Nanobody substitutions against Mergibacter septicus 5-hydroxyisourate hydrolase

A tyrosine in the short C-terminal tail was the landmark of the site on 5-hydroxyisourate hydrolase from Mergibacter septicus. The site also took in strands bearing leucines, small hydroxyl side chains, histidines and an arginine, along with a loop carrying a phenylalanine. Every structure described here, and every gain, loss or lack of change, was estimated by computation rather than measured.

Target sequence: MPHLSTHILDLNLGKPAVNVKVELYQQQHDQGWLQLDQQLTNGEGRINRFNLSVPASLKSTLTHCYKLRFYSGEYYSPQFSFYPYIDILFQLDPTQSDYHIPLTLSPFGYSTYRGC

Starting nanobody sequence: QVQLQESGGGLVQAGGSLRLSCAASGTVLSIGDVGWYRQAPGKEREFVATILRSGIIYYADSVKGRFTISRDNAKNTVYLQMNSLKPEDTAVYYCAVAFMDGELKMYWGQGTQVTVSS

Backbone model:
Amino acid sequence: MPHLSTHILDLNLGKPAVNVKVELYQQQHDQGWLQLDQQLTNGEGRINRFNLSVPASLKSTLTHCYKLRFYSGEYYSPQFSFYPYIDILFQLDPTQSDYHIPLTLSPFGYSTYRGC
Amino acid sequence: QVQLQESGGGLVQAGGSLRLSCAASGTVLSIGDVGWYRQAPGKEREFVATILRSGIIYYADSVKGRFTISRDNAKNTVYLQMNSLKPEDTAVYYCAVAFMDGELKMYWGQGTQVTVSS
Repeated sequence: MPHLSTHILDLNLGKPAVNVKVELYQQQHDQGWLQLDQQLTNGEGRINRFNLSVPASLKSTLTHCYKLRFYSGEYYSPQFSFYPYIDILFQLDPTQSDYHIPLTLSPFGYSTYRGC
Repeated sequence: QVQLQESGGGLVQAGGSLRLSCAASGTVLSIGDVGWYRQAPGKEREFVATILRSGIIYYADSVKGRFTISRDNAKNTVYLQMNSLKPEDTAVYYCAVAFMDGELKMYWGQGTQVTVSS
């Protein structure tokens, strides 16, 4: 079971982005999405480990494609933010055990790439 | 080891101009999101301007139209051109870069003082 984490820095404040809601989804073969987890970033702007557990009966219906949905718009409210939320799609290599998906965040832009 | 050094601060009369520089060692600024922040005495640090690694630029409303952020990749340096300075711009100015080096990190310079006299 891979270890998946994220870390968010709020460039508007120059600080970690605390209490950002982040949802984890896994893609189904029919192009649908199964929600696996939902957490809030902690006081360091981190979610250290998402729950990737899936019922055995559903495993054969799923691909290795995942997405994280970052609720950046709610985080900045009532300040205007161009993105109501940010979806980042990625594939997990079953031979790798650790993944880190960081995000730098501002009301009008963001940056991400694969960490570890 | 990543280090950021601000320079170009000083005393200037209202209406004047200054150009701040942020030079980096131990990293390449073009792969990070670079920002300028300022802190006046007794106030919290506030956002001034950012240039994202993509080249997209944002300004705080209070400086828009007067300040310009730019990047010189050959010199590994980010600039803040400050025109039409006001006494309210008096603060210590800090540059910071956010980038991935194993994990997402934010690095700060030591700051440079800008004082605008009336």

Residues were numbered sequentially along each chain, without an antibody numbering scheme. In the starting model, the binder's CDR3 laid L104 against target L9, P102 and T104, set M100 against the tail tyrosine, Y113, and paired E103 with target R46. From CDR1, D33 hydrogen-bonded to target T104 and S111, while CDR2 covered target F108 and G109. The binder's framework residues Y37, F47 and W108 met the target's stretch from L11 to G14. Each mutant was made from, and compared with, the best design up to that point, called the parent.

The first mutant combined L52→F in CDR2 with M106→A in CDR3, and was expected to be a weaker binder. In the parent, binder L52 had rested on target G109, and binder M106 on target L9 and G14. The mutant could not be placed on the target with confidence, so its contacts were unknown. Alanine may have given up useful hydrophobic cover, or the rigid phenyl ring may have fitted poorly. The starting design remained the parent.

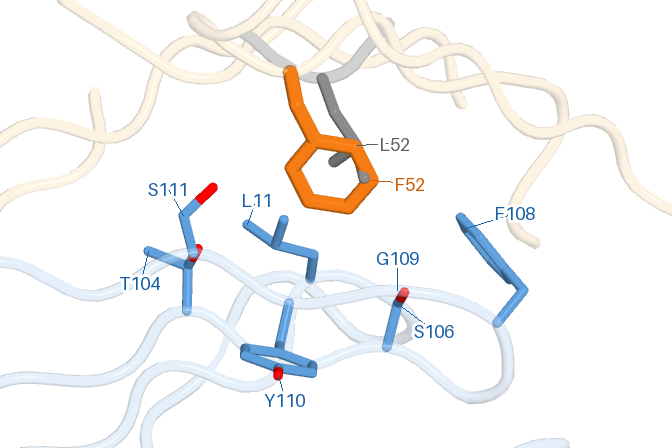
Binder L52→F, with the old side chain in gray, the new one in orange and target residues including L11, T104, G109 and Y110 in blue. In every panel, a dashed line is a polar contact in that particular model; the text counts only contacts that most of the models share.

E103→D, made alone in CDR3, was predicted to be advantageous. The glutamate had formed only a salt bridge with target R46. Aspartate kept that bridge, added hydrogen bonds to target H7 and H100, and lay against the latter, although binder M100 lost its contact with target P102. Being one methylene shorter probably put the carboxylate where the histidines and the arginine could share it. This mutant became the parent.

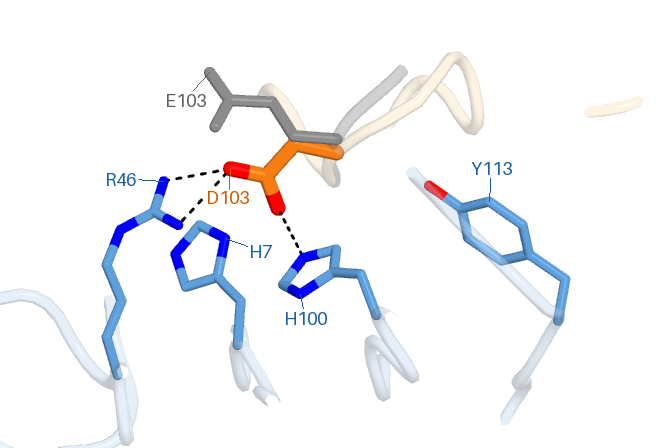
Binder E103→D beside target H7, R46, H100 and Y113.

Pairing Y58→D in CDR2 with the reversal D103→E was predicted to be tolerated, with no clear change. Binder position 58 lay against target F108 as either tyrosine or aspartate. Glutamate at 103 held on to target R46 but gave up the histidines, and binder M100 regained target P102. Since the reversal undid an earlier gain, D58 may have made up the difference, though its contacts did not show how. The parent was kept.

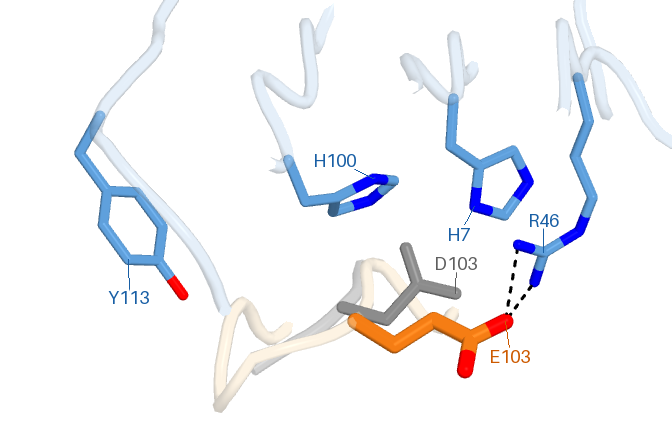
Binder D103→E with target H7, R46, H100 and Y113.

With R53→V in CDR2 and D103→E together, the nanobody was expected to be a weaker binder. In the parent's model, binder R53 had hydrogen-bonded to the backbone of target T112, whereas valine only grazed target S111. Glutamate again lost the bonds to target H7 and H100. Polar contacts thus disappeared at both positions, and the reversal alone might have accounted for the decline. Neither substitution was carried forward.

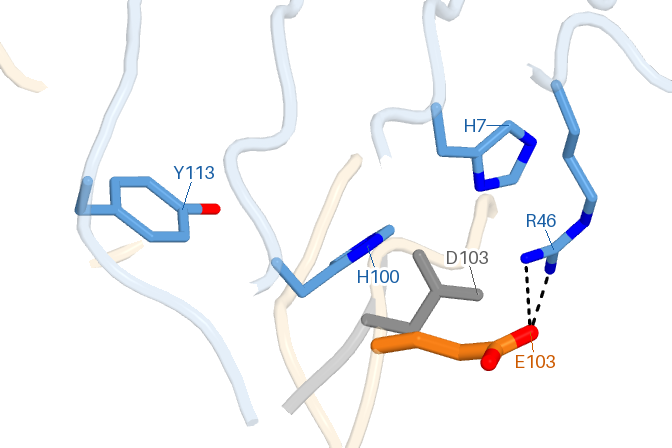
Target H7, R46, H100 and Y113 around the binder's D103→E substitution.

D33→Y in CDR1 and L104→F in CDR3 were together predicted to be severely damaging. Binder D33 had sat against target L11 while bonding to the hydroxyls of target T104 and S111. Binder L104 had nestled among target H7, L9, P102, L103, T104 and Y113. No reliable complex emerged for the mutant. Aromatic rings were plausibly too bulky for such closely surrounded positions, but this pair could not show which mattered more, and both were dropped.

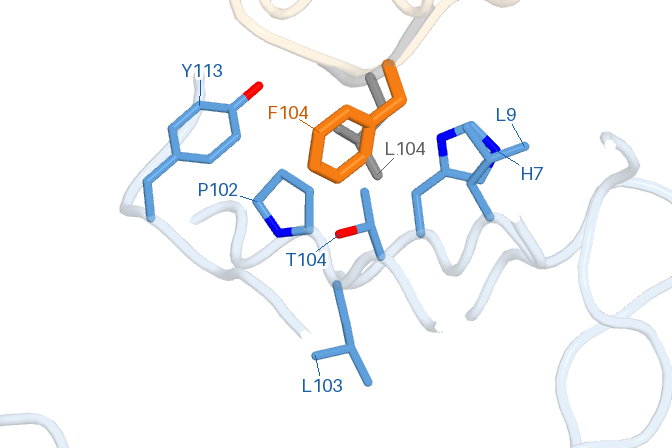
Binder L104→F among target H7, L9, P102, L103, T104 and Y113.

A mutant carrying T50→L in CDR2 and M100→S in CDR3 was expected to bind about as well as the parent. Leucine made fuller contact with target L11, which threonine had only brushed. Serine stayed against target Y113 but lacked methionine's reach to target T104. Elsewhere, binder R53 and D103 lost their hydrogen bonds to target T112 and H100, respectively, and binder L104 drew away from target H7. The added hydrophobic contact may have balanced these losses. The parent stayed unchanged.

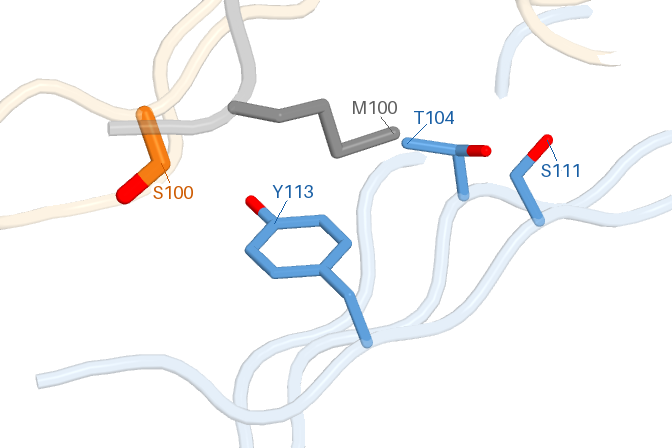
Binder M100→S near target T104, S111 and Y113.

I31→T in CDR1, combined with D103→E, was predicted to be neutral. Neither residue at binder position 31 made lasting contact with the target. Glutamate once more kept only the bridge to target R46, while binder R53 let go of target T112 and binder L104 of target H7. The contacts did not explain why these losses went unpenalized, which cautioned against treating aspartate at 103 as indispensable. The parent, with I31 and D103, was retained.

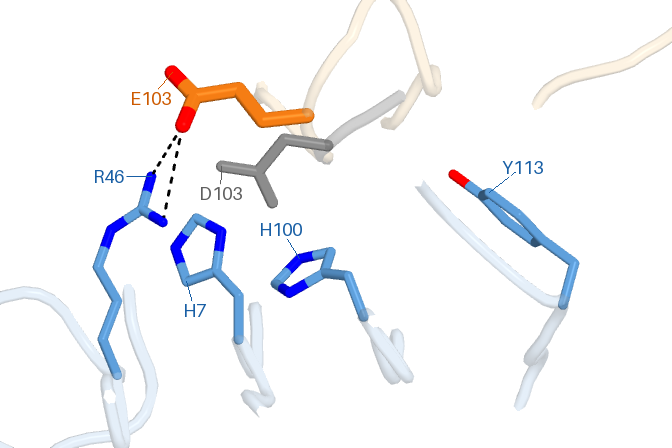
The D103→E substitution in the binder, shown with target H7, R46, H100 and Y113.

Substituting Y58→L and L104→G gave what was expected to be a much weaker binder. The parent's Y58 had leaned on target F108, and its L104 had filled the space around target L9, P102 and T104. The mutant's position on the target was too uncertain to interpret. Glycine removed the hydrophobic side chain entirely and probably loosened CDR3, although a contribution from position 58 could not be excluded. The mutant was set aside.

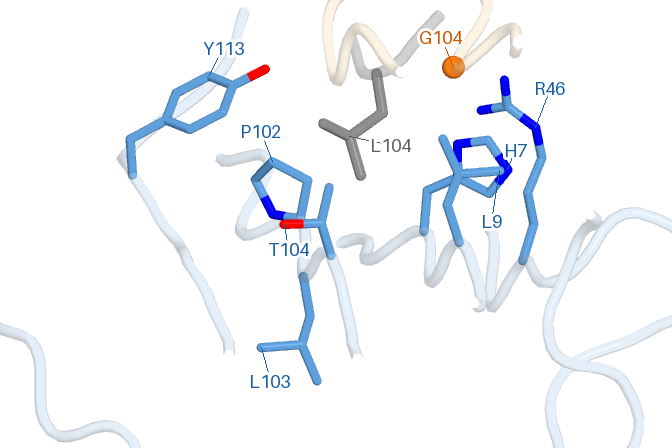
Binder L104→G with target residues including H7, L9, P102, T104 and Y113.

Y58→D, this time with F99→P in CDR3, was predicted to be advantageous. Where tyrosine had pressed against target F108, aspartate made only glancing contact with target N12, P107 and F108. Binder F99 had had no consistent partner, and proline just reached target Y113. Such light contacts did not account for the gain. Proline may have stiffened CDR3 in a suitable shape, and the earlier mutant with D58 was compatible with a benefit from the aspartate. Both substitutions entered the parent.

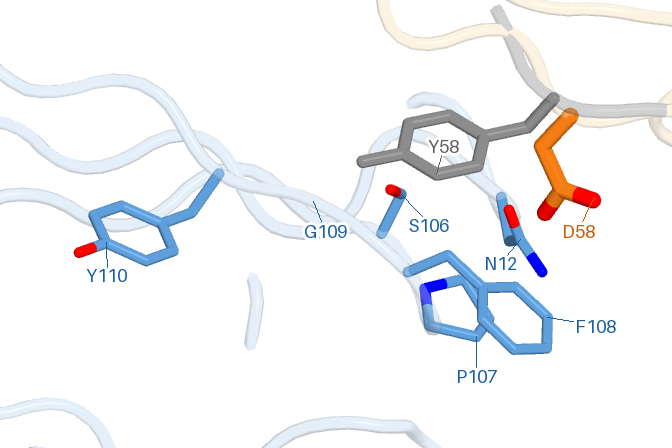
Binder Y58→D beside target N12 and the stretch from S106 to Y110.

The mutant with R53→T in CDR2 and D101→E in CDR3 was expected to be a stronger binder. By this stage the arginine only skimmed target S111 and T112, and threonine made no persistent contact. Either acid at binder position 101 lay at the edge of target Y113. The visible gain came in the framework, where binder Y37 settled against target L11. The benefit may therefore have been indirect, and could not be assigned to either substitution. Both were carried forward.

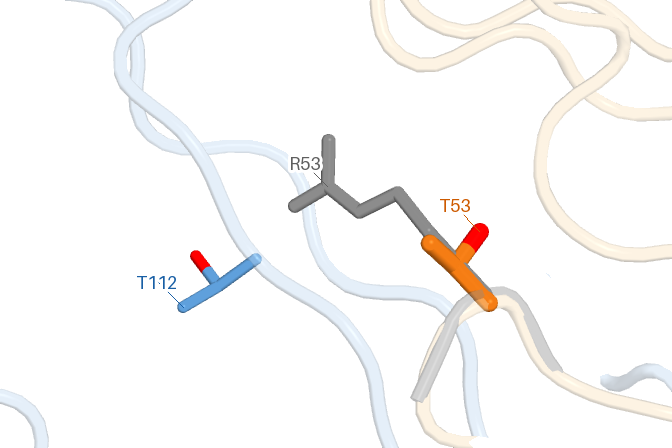
Binder R53→T next to target T112.

L52→M and I56→T, both in CDR2, were jointly predicted to be advantageous. Methionine kept leucine's contacts with target G109 and Y110 and extended to target L11 and T104. Threonine rested against target F108, which isoleucine had scarcely reached, and binder D58 gained a hydrogen bond to target N12. In exchange, binder D33 traded its hydrogen bond to target T104 for simple packing, and binder Y37 and L104 lost packing against target L11 and T104, respectively. A flexible, unbranched methionine seemed well suited to following this surface, though T56 may have shared the credit. This mutant became the parent.

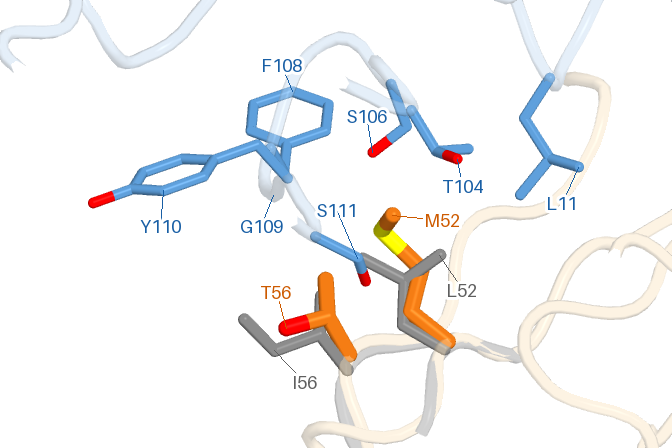
Binder L52→M and I56→T with target residues including L11, T104, F108, G109 and Y110.

Combining D58→N with E101→D was predicted to be damaging. Asparagine lost the aspartate's hydrogen bond to target N12 and kept only faint contact with target S106 and F108. Binder position 101 remained on the fringe of target Y113. The contacts pointed toward position 58, where a carboxylate may have been the better acceptor for the target's amide, but the accompanying reversal could also have contributed. The parent kept D58 and E101.

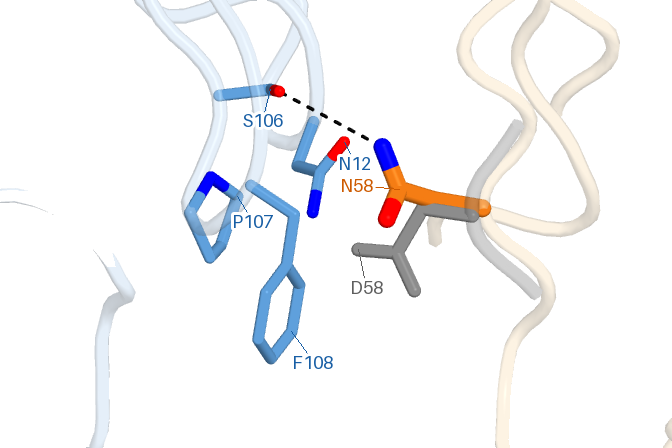
Binder D58→N near target N12, S106, P107 and F108.

The adjacent CDR1 substitutions D33→L and V34→I were expected to yield a far weaker binder. In the parent, D33 had hydrogen-bonded to target S111 and lain against target L11 and T104, while V34 had made only marginal contact with target L11. The mutant gave no dependable binding arrangement. Leucine, though roughly aspartate's shape, had no side-chain acceptor for the serine hydroxyl, a likely cost, and the larger isoleucine might also have disturbed the base of the loop. Neither was kept.

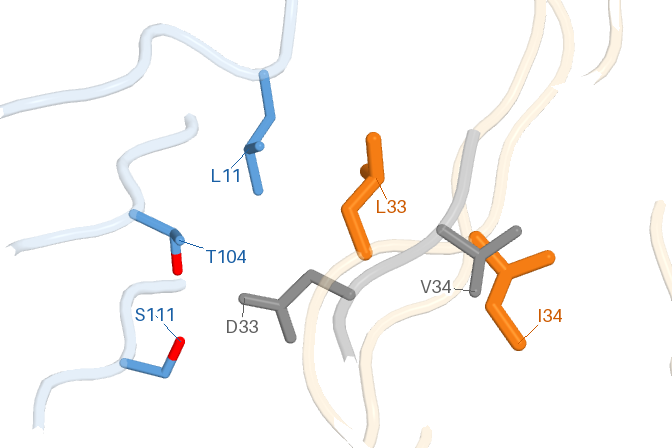
Binder D33→L and V34→I with target L11, T104 and S111.

On its own, L104→F was predicted to be severely damaging. Leucine had fitted against target L9 and P102 while its backbone hydrogen-bonded to target H7 and Y113. Phenylalanine spread across target H7, I8, L9, P102, L103 and T104, but those backbone bonds vanished. So did the backbone bonds from binder G102 to target Y113 and C116, and the bond from binder D103 to target H7. The ring apparently pushed CDR3 out of alignment, and broader packing did not repay the lost hydrogen bonds. Leucine stayed in the parent.

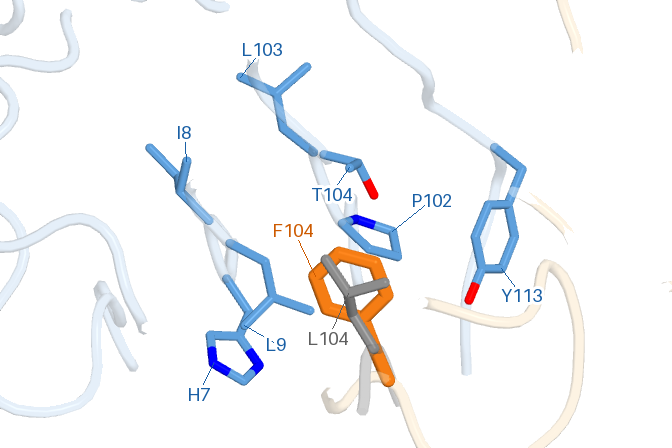
Binder L104→F surrounded by target H7, I8, L9, P102, L103, T104 and Y113.

The single substitution T53→S was predicted to be tolerated, leaving binding essentially unchanged. Threonine and serine both made only slight contact with target S111, so the threonine's methyl group appeared to matter little at this edge of the interface. The parent retained T53.

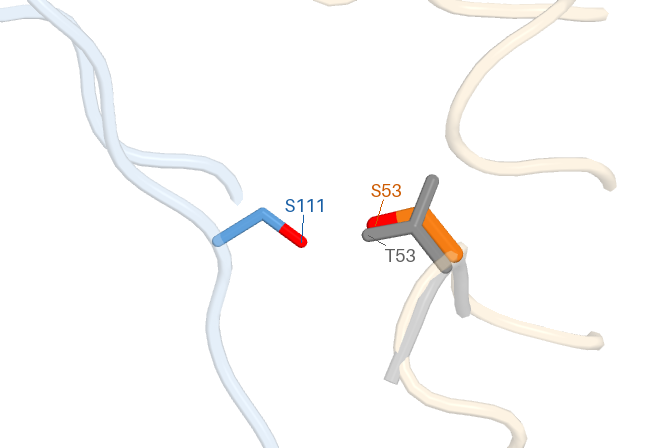
Binder T53→S beside target S111.

A mutant bearing D33→L and T56→M was expected to be a much weaker binder. Leucine still touched target L11 but lost the hydrogen bond to target S111 and the contact with target T104. Methionine at 56 did not hold threonine's place on target F108. Binder T50 also left target L11, and binder M52 left target T104 and Y110, although binder L104 regained target T104. Losing the polar anchor at 33 may have unseated the neighboring CDR2, but T56→M could have done so too. Both were discarded.

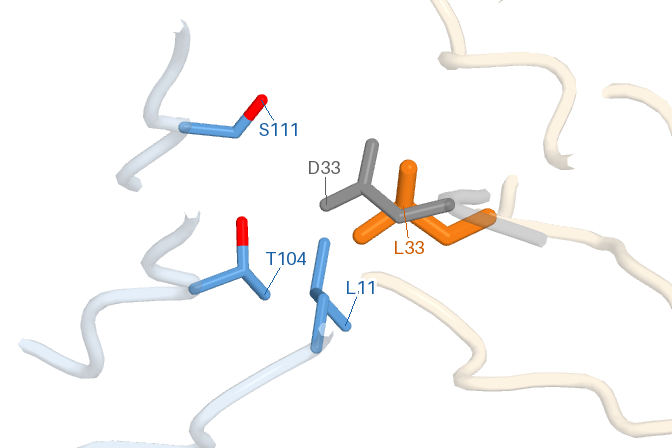
Binder D33→L facing target L11, T104 and S111.

M52→K together with D58→T was predicted to be highly damaging. Lysine stayed against target G109 and Y110 and formed hydrogen bonds to target T104 and S106, but lost methionine's contact with target L11. Threonine gave up the bond to target N12 and hardly reached target F108. Binder T50 and T56 came away from target L11 and F108, respectively, while at target T104 binder D33 swapped packing for a hydrogen bond and binder L104 regained contact. The new bonds may not have paid for partly burying a charge, and the losses at 58 probably added to the cost. The parent stood.

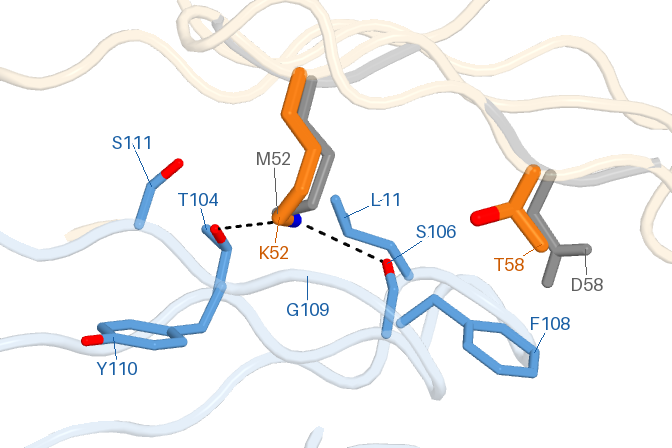
Binder M52→K and D58→T with target residues including L11, T104, S106, F108, G109 and Y110.

The best design overall carried L52→M, R53→T, I56→T, Y58→D, F99→P, D101→E and E103→D. It was expected to be a far stronger binder than the starting nanobody, and its interface was modelled with confidence.

Final nanobody sequence: QVQLQESGGGLVQAGGSLRLSCAASGTVLSIGDVGWYRQAPGKEREFVATIMTSGTIDYADSVKGRFTISRDNAKNTVYLQMNSLKPEDTAVYYCAVAPMEGDLKMYWGQGTQVTVSS

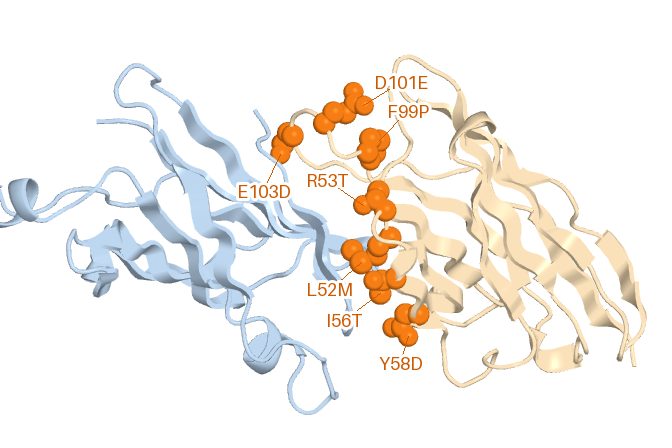
The whole final complex, with the target in pale blue, the binder in pale orange and the side chains that differ from the start as orange spheres.

The predictions favored a CDR3 held close to the target's strands and tail. The clearest evidence, from single substitutions, supported aspartate at binder position 103, reaching target H7, H100 and R46, and leucine at 104, fitting target L9 and P102 while leaving the loop's backbone bonds intact. In CDR1 they favored aspartate at 33, facing target S111 and T104. Every mutant that replaced it fared far worse, though each carried a second substitution.

In CDR2, on the evidence of paired substitutions, the predictions favored a flexible nonpolar methionine at 52 near target L11 and Y110, threonine at 56 against target F108, and aspartate at 58 toward target N12. Binder P99 and E101 accompanied gains without a clear contact role, and positions 31, 50, 53 and 100 accepted at least some change. Binder Y37, F47, M106 and W108 covered the target's L9 to G14 segment, but their preferences were largely untested. The predictions argued against phenylalanine or glycine at binder position 104, leucine or tyrosine at 33 and, less certainly, lysine or phenylalanine at 52. Above all, they favored side chains that preserved the hydrogen bonds around them over larger ones that merely touched more of the target.